User: Which surface of the target, a transcription regulator PadR N-terminal domain-containing protein, does this minibinder cover?

Target: MSEYSLGSLEETILVIVLMKEESYGVEIAKVYENHVKQSISLPAIHIVLKRLEKKGLVKSSFGEPTPERGGKRKKYYQGTPAGYRIAQELQQRRSEMWSLVPKTSLQYGLI

Starting binder: GSSRERREEQLREARELLQEFIRDYKKLNNGDLSNSEALEIFMDVLEYKPDYFDDDVMEEARKEAEEALKKLQ

Modelled complex:
Amino acid sequence: MSEYSLGSLEETILVIVLMKEESYGVEIAKVYENHVKQSISLPAIHIVLKRLEKKGLVKSSFGEPTPERGGKRKKYYQGTPAGYRIAQELQQRRSEMWSLVPKTSLQYGLI
Amino acid sequence: GSSRERREEQLREARELLQEFIRDYKKLNNGDLSNSEALEIFMDVLEYKPDYFDDDVMEEARKEAEEALKKLQ
């Protein structure tokens, strides 16, 4: 399995996509703002989603047409098994490195 | 009248989204997206509200986006 270079934003968006069986870009933006406490544009969300798709970490599909959309189909996103494994590996690596940080330290005021 | 005003309002919003898209694309671009892929992304952004943009507005916005992307080359 080749290692992917994911930026912080890409990793965050990937994790959000993995939270549900499927998501639309607007839903992903809302989840991002709720958890990160920062706004994000729809263009930024879709640019990142396309990159993740090109890396095989998410996939896109068209949803069912509905009368509210005049019969138009809207693209939604789902995580892939590779996306899940990469996100999981990155989180594990971070957790292992953080575990080496002292829990008590006079230097950091942690007594 | 009102259909003309609706079209003008839609074009204004689509152009605002295009400006935002180009700004974000420049910031986030690392050379891994083609102009065709970038155009596809922009058109997906326009679908944020089902049926909001009439077909003629969508086509005008597509042409403007395609031209803007060429200027970034």

Expert: It covers a helical face where the target's nonpolar L42, P43, A44 and I47 adjoin H46 and the basic K50, R51 and K54, plus a basic loop and strand from R69 to K75. The binder's first two helices supply most contacts. All structures and binding effects here come from calculation, not experiment. Each design alters the best so far, called the template.

User: What about E to Q at position 20 with E to N at 47?

Expert: Predicted binding is unchanged. In helix 1, Q20 lies against target S41 and P43 as glutamate does, so the charge seems dispensable. In helix 2, N47 trades faint contact with target K72 and K74 for a hydrogen bond to the R73 backbone. Neither substitution is kept.

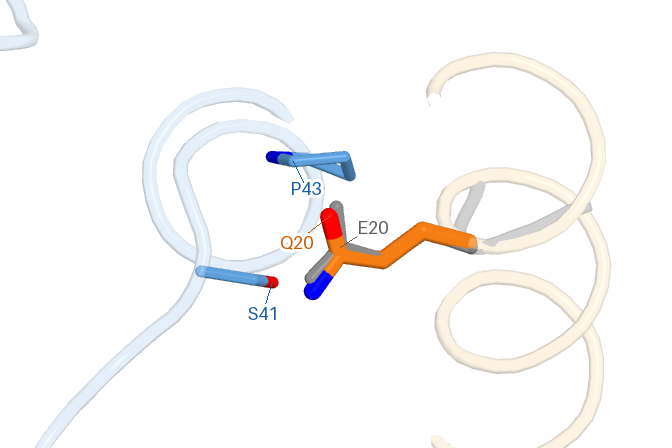
E to Q at position 20 beside target S41 and P43, with the old side chain gray, the new orange and target residues blue. Here and below, any dashes link polar atoms that lie close in one sampled model; a bond that most other predictions lack is treated as absent in the text.

User: And N to T at position 30 with E to Y at 37?

Expert: The calculation strongly disfavors this design. Loop residue 30 still grazes target R51. Y37, in helix 2, rests against target K50 and K54 but loses glutamate's salt bridge to K54. Bridges from binder D32 and E40 to target R51 and K75 also disappear, suggesting weakened charge pairing.

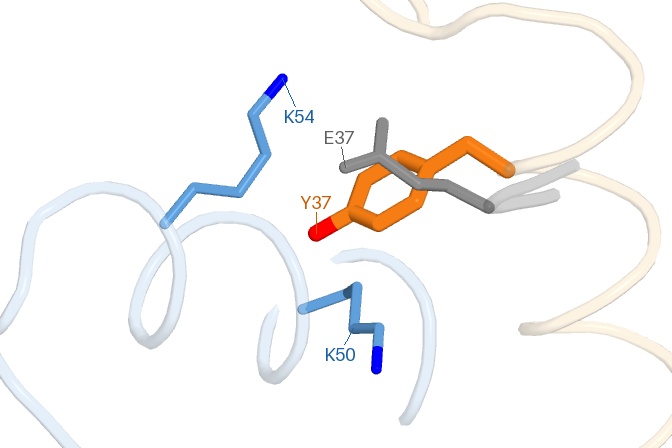
E to Y at position 37, with target K50 and K54.

User: I to V at position 41 with D to N at 51?

Expert: Predicted binding stays level, so the template stands. The smaller V41, in helix 2, still meets target H46, I47 and K50, and binder L33 gains contact with K50. Loop residue 51 shifts its hydrogen bonds from the backbone of target R69 and G70 to that of E68 and R69.

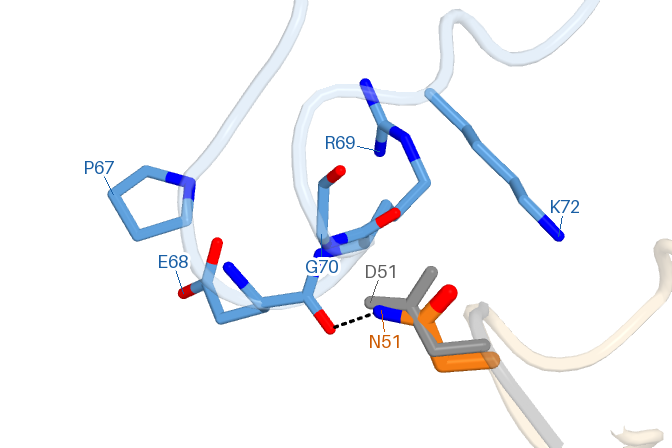
D to N at position 51, with target E68, R69 and G70.

User: N to A at position 30?

Expert: This is predicted to diminish binding. Asparagine skims target R51, alanine skims I47 and R51, and binder N29 gains a backbone hydrogen bond to R51. These contacts don't explain the loss.

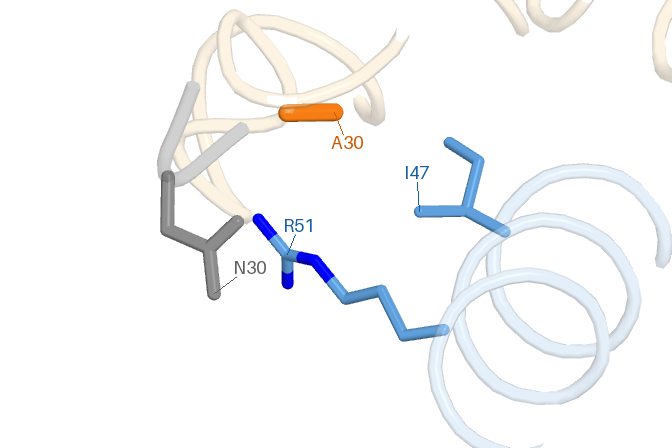
N to A at position 30 near target I47 and R51, the old binder overlaid on the new pose.

User: Y to R at position 25?

Expert: Predicted binding is greatly reduced. This helix 1 tyrosine leans on target I47, which arginine hardly reaches. A charged, flexible chain probably covers that hydrophobic spot less well than a ring.

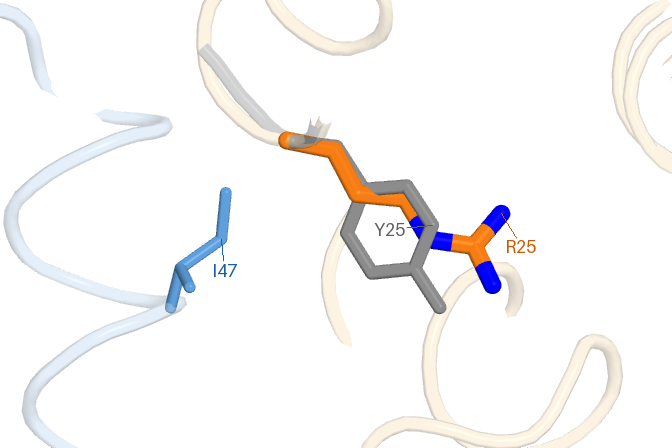
Y to R at position 25, with target I47.

User: What does E to N at position 47 do alone?

Expert: It leaves predicted binding about the same. The hydrogen bond to target R73's backbone again replaces glancing contacts with K72 and K74, without earning a place in the template.

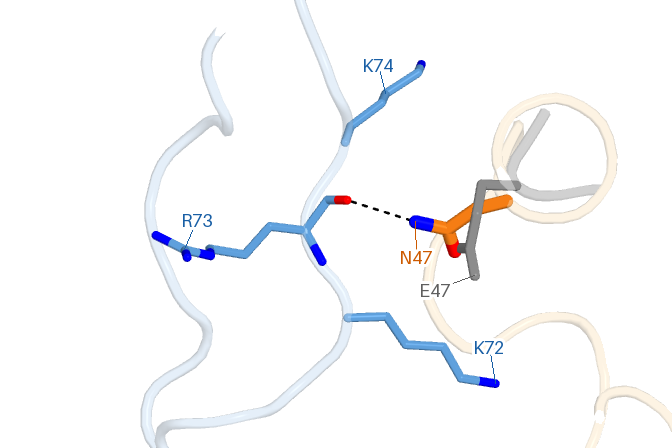
E to N at position 47, with target K72, R73 and K74.

User: N to F at position 30 with E to R at 37?

Expert: This design is far inferior by the score. The binder cannot be placed reliably, so its contacts are unknown. Reversing a charge beside target K50 and K54 may contribute, but the pair doesn't separate the causes.

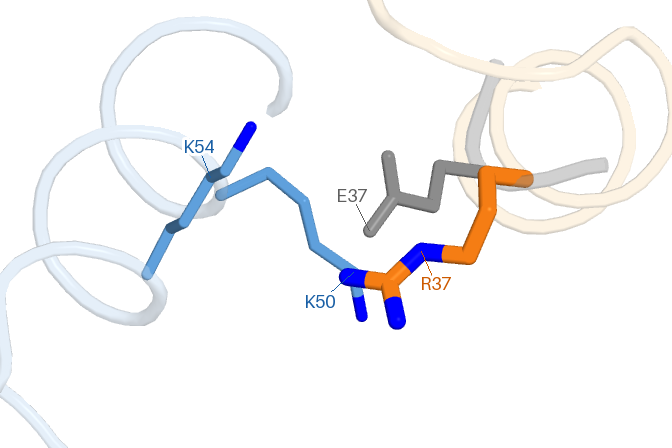
E to R at position 37, with target K50 and K54.

User: E to I at position 20 with L to I at 28?

Expert: The pair is disfavored by the calculation. I20 keeps target P43 but loses S41, while I28, also in helix 1, retains leucine's contacts with target A44, I47 and R51. Binder D24 slides from target P43 to A44, and binder V45 leaves target L42. Isoleucine's branching near the backbone may disturb the fit at either position.

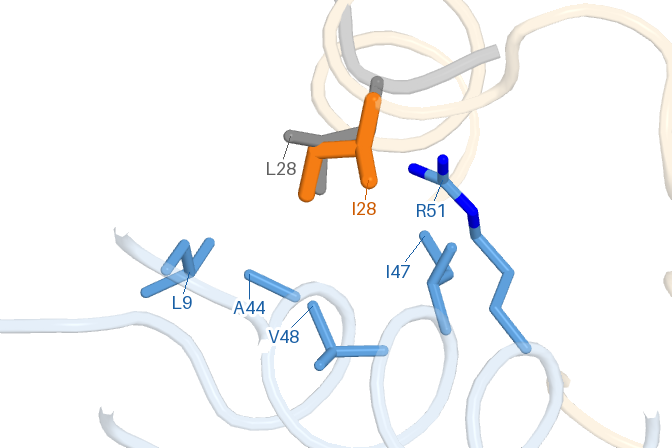
L to I at position 28, with target A44, I47 and R51.

User: D to N at position 44?

Expert: Predicted binding is reduced. This helix 2 residue still touches target K75 but exchanges their salt bridge for a hydrogen bond to target Y77, apparently a poor trade.

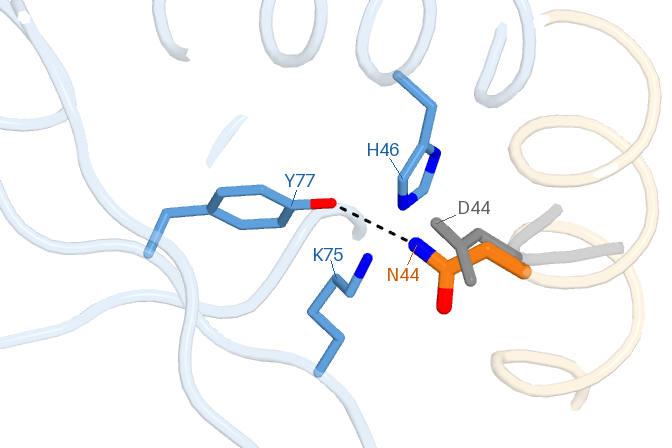
D to N at position 44, with target H46, K75 and Y77.

User: D to F at position 24?

Expert: It is predicted to diminish binding sharply. The helix 1 aspartate hydrogen-bonds to target S41 and touches P43. Phenylalanine lies against S41 and A44 without that bond, so a small polar group seems better suited.

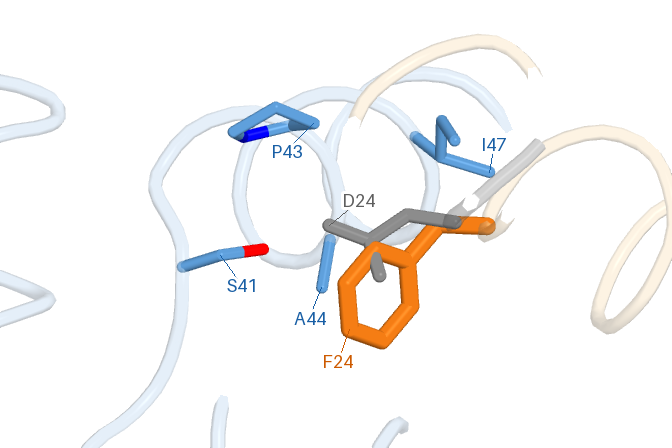
D to F at position 24, with target S41, P43 and A44.

User: F to L at position 21 with D to K at 32?

Expert: The design is inferior by the score. L21, in helix 1, still covers target P43 and I47. Loop residue 32 keeps its backbone hydrogen bond to target K54 but loses its contact and salt bridge with R51. That is a plausible cost, though the smaller leucine may contribute.

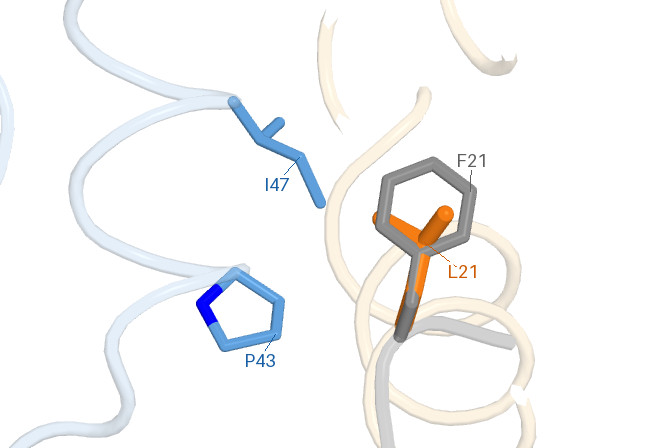
F to L at position 21, with target P43 and I47.

User: E to R at position 37 by itself?

Expert: The calculation heavily disfavors it. The salt bridge to target K54 vanishes, and arginine's positive charge sits near target K50. Lost attraction fits the design containing tyrosine here too, and arginine probably adds repulsion.

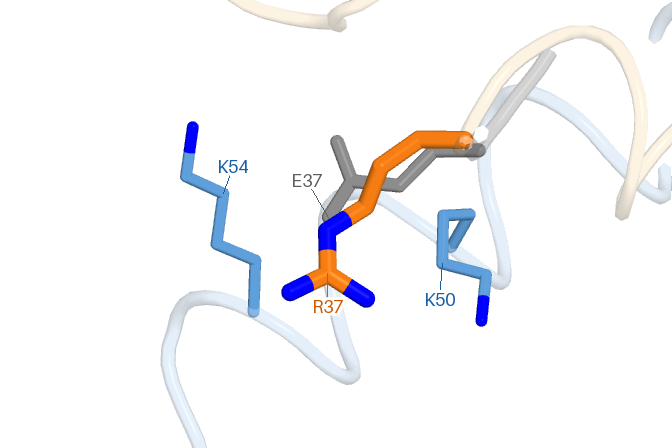
E to R at position 37, beside target K50 and K54.

User: D to E at position 44?

Expert: Predicted binding is reduced, although glutamate keeps both the contact and the salt bridge with target K75. The contacts offer no explanation, but alongside the asparagine result, this suggests length matters as well as charge.

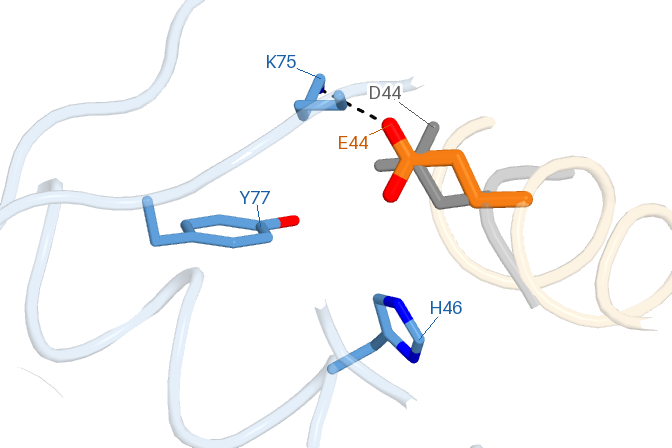
D to E at position 44, with target H46, K75 and Y77.

User: I to V at position 41 with E to N at 47?

Expert: Predicted binding is improved, and this becomes the template. V41 retains target H46, I47 and K50, N47 bonds to target R73's backbone, and binder L33 settles against target K50 and R51. Each substitution appears in earlier neutral designs, so the benefit may depend on combining them.

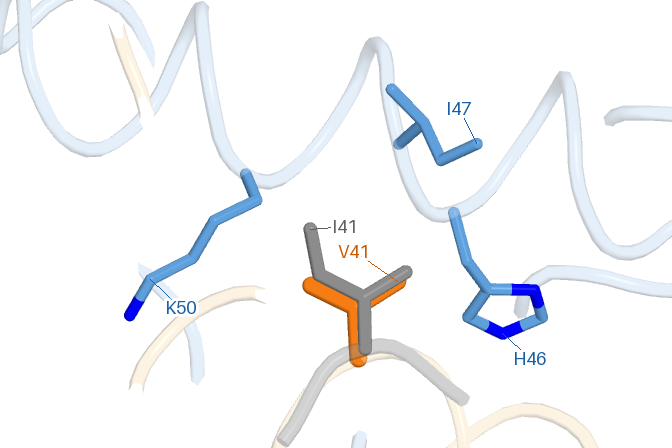
I to V at position 41, with target H46, I47 and K50.

User: Y to D at position 48?

Expert: This is predicted to boost binding and joins the template. Tyrosine, in helix 2, touches target L42 and makes a backbone hydrogen bond to K74. Aspartate keeps L42, nestles against target G25 and H46, and hydrogen-bonds to H46 and the backbone of G25 and V26. Backbone amides at a helix's start suit a short carboxylate, which may explain the gain. Binder D44 also reaches target H46 and binder Y52 meets target R69 and G70, while binder L33 loses its new contacts.

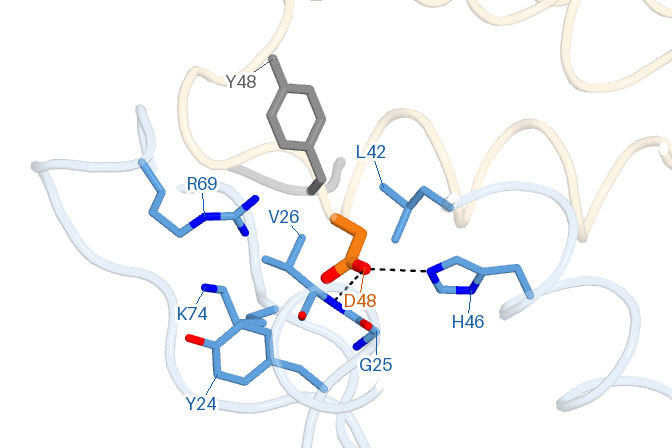
Y to D at position 48, with target G25, V26, L42 and H46.

User: Y to F at position 25 with F to I at 53?

Expert: The design is equivalent by the score and isn't kept. F25 still covers target I47, suggesting the ring matters more than the hydroxyl. Loop residue 53 goes from brushing target K72 to a backbone hydrogen bond with it, while binder K49 loses its own to target R69.

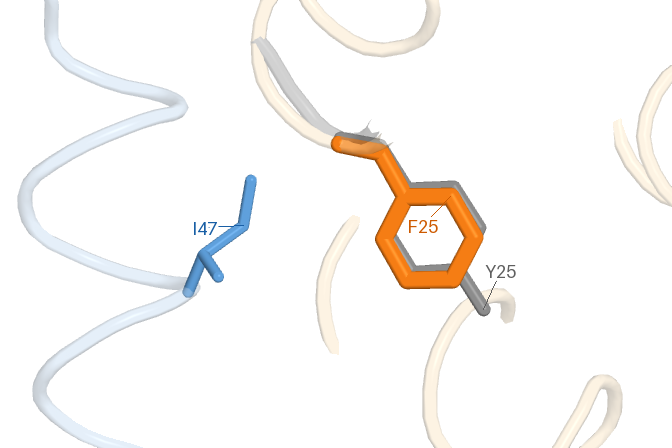
Y to F at position 25, with target I47.

User: K to R at position 49?

Expert: Predicted binding is essentially unchanged, so lysine stays. Either loop residue bonds to target R69 through its backbone, which plausibly makes the exchange unimportant.

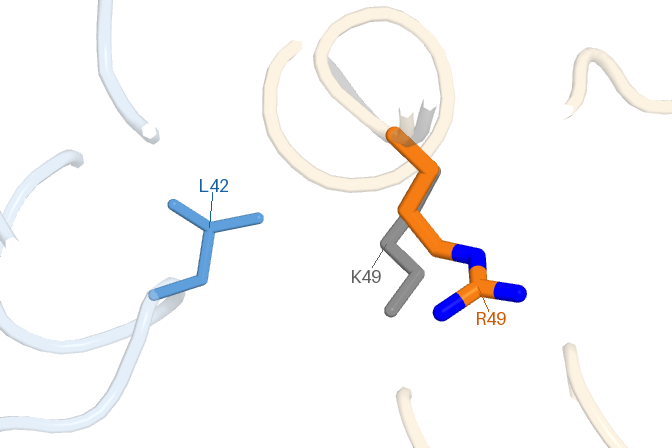
K to R at position 49, with target L42.

User: Which design is best overall?

Expert: The one carrying I to V at position 41, E to N at 47 and Y to D at 48. It is far superior to the start by the score, with a confidently predicted interface.

Final binder: GSSRERREEQLREARELLQEFIRDYKKLNNGDLSNSEALEVFMDVLNDKPDYFDDDVMEEARKEAEEALKKLQ

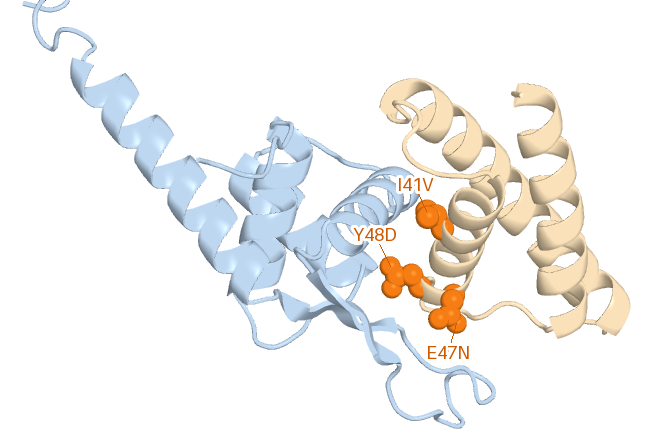
The final complex, target pale blue and binder pale orange, with substituted side chains as orange spheres.

User: What does this target want from a binder?

Expert: The predictions favor a nonpolar center edged with acids. Binder F21, L28, V41, V45 and an aromatic ring at 25 cover the patch around target P43 and I47. Binder D32, E37, E40, D44 and D55 pair with the target's basic residues, with the clearest evidence at 37 and 44. Short polar side chains supply hydrogen bonds: D24 to target S41, D48 to target G25, V26 and H46, and N47, favored together with V41, to target R73.

The predictions argue against arginine at binder position 25 or 37, a bulky ring at 24, alanine at 30, and neutralizing or lengthening D44. Lysine at 32 and isoleucine at 20 or 28 are suspect only from paired substitutions.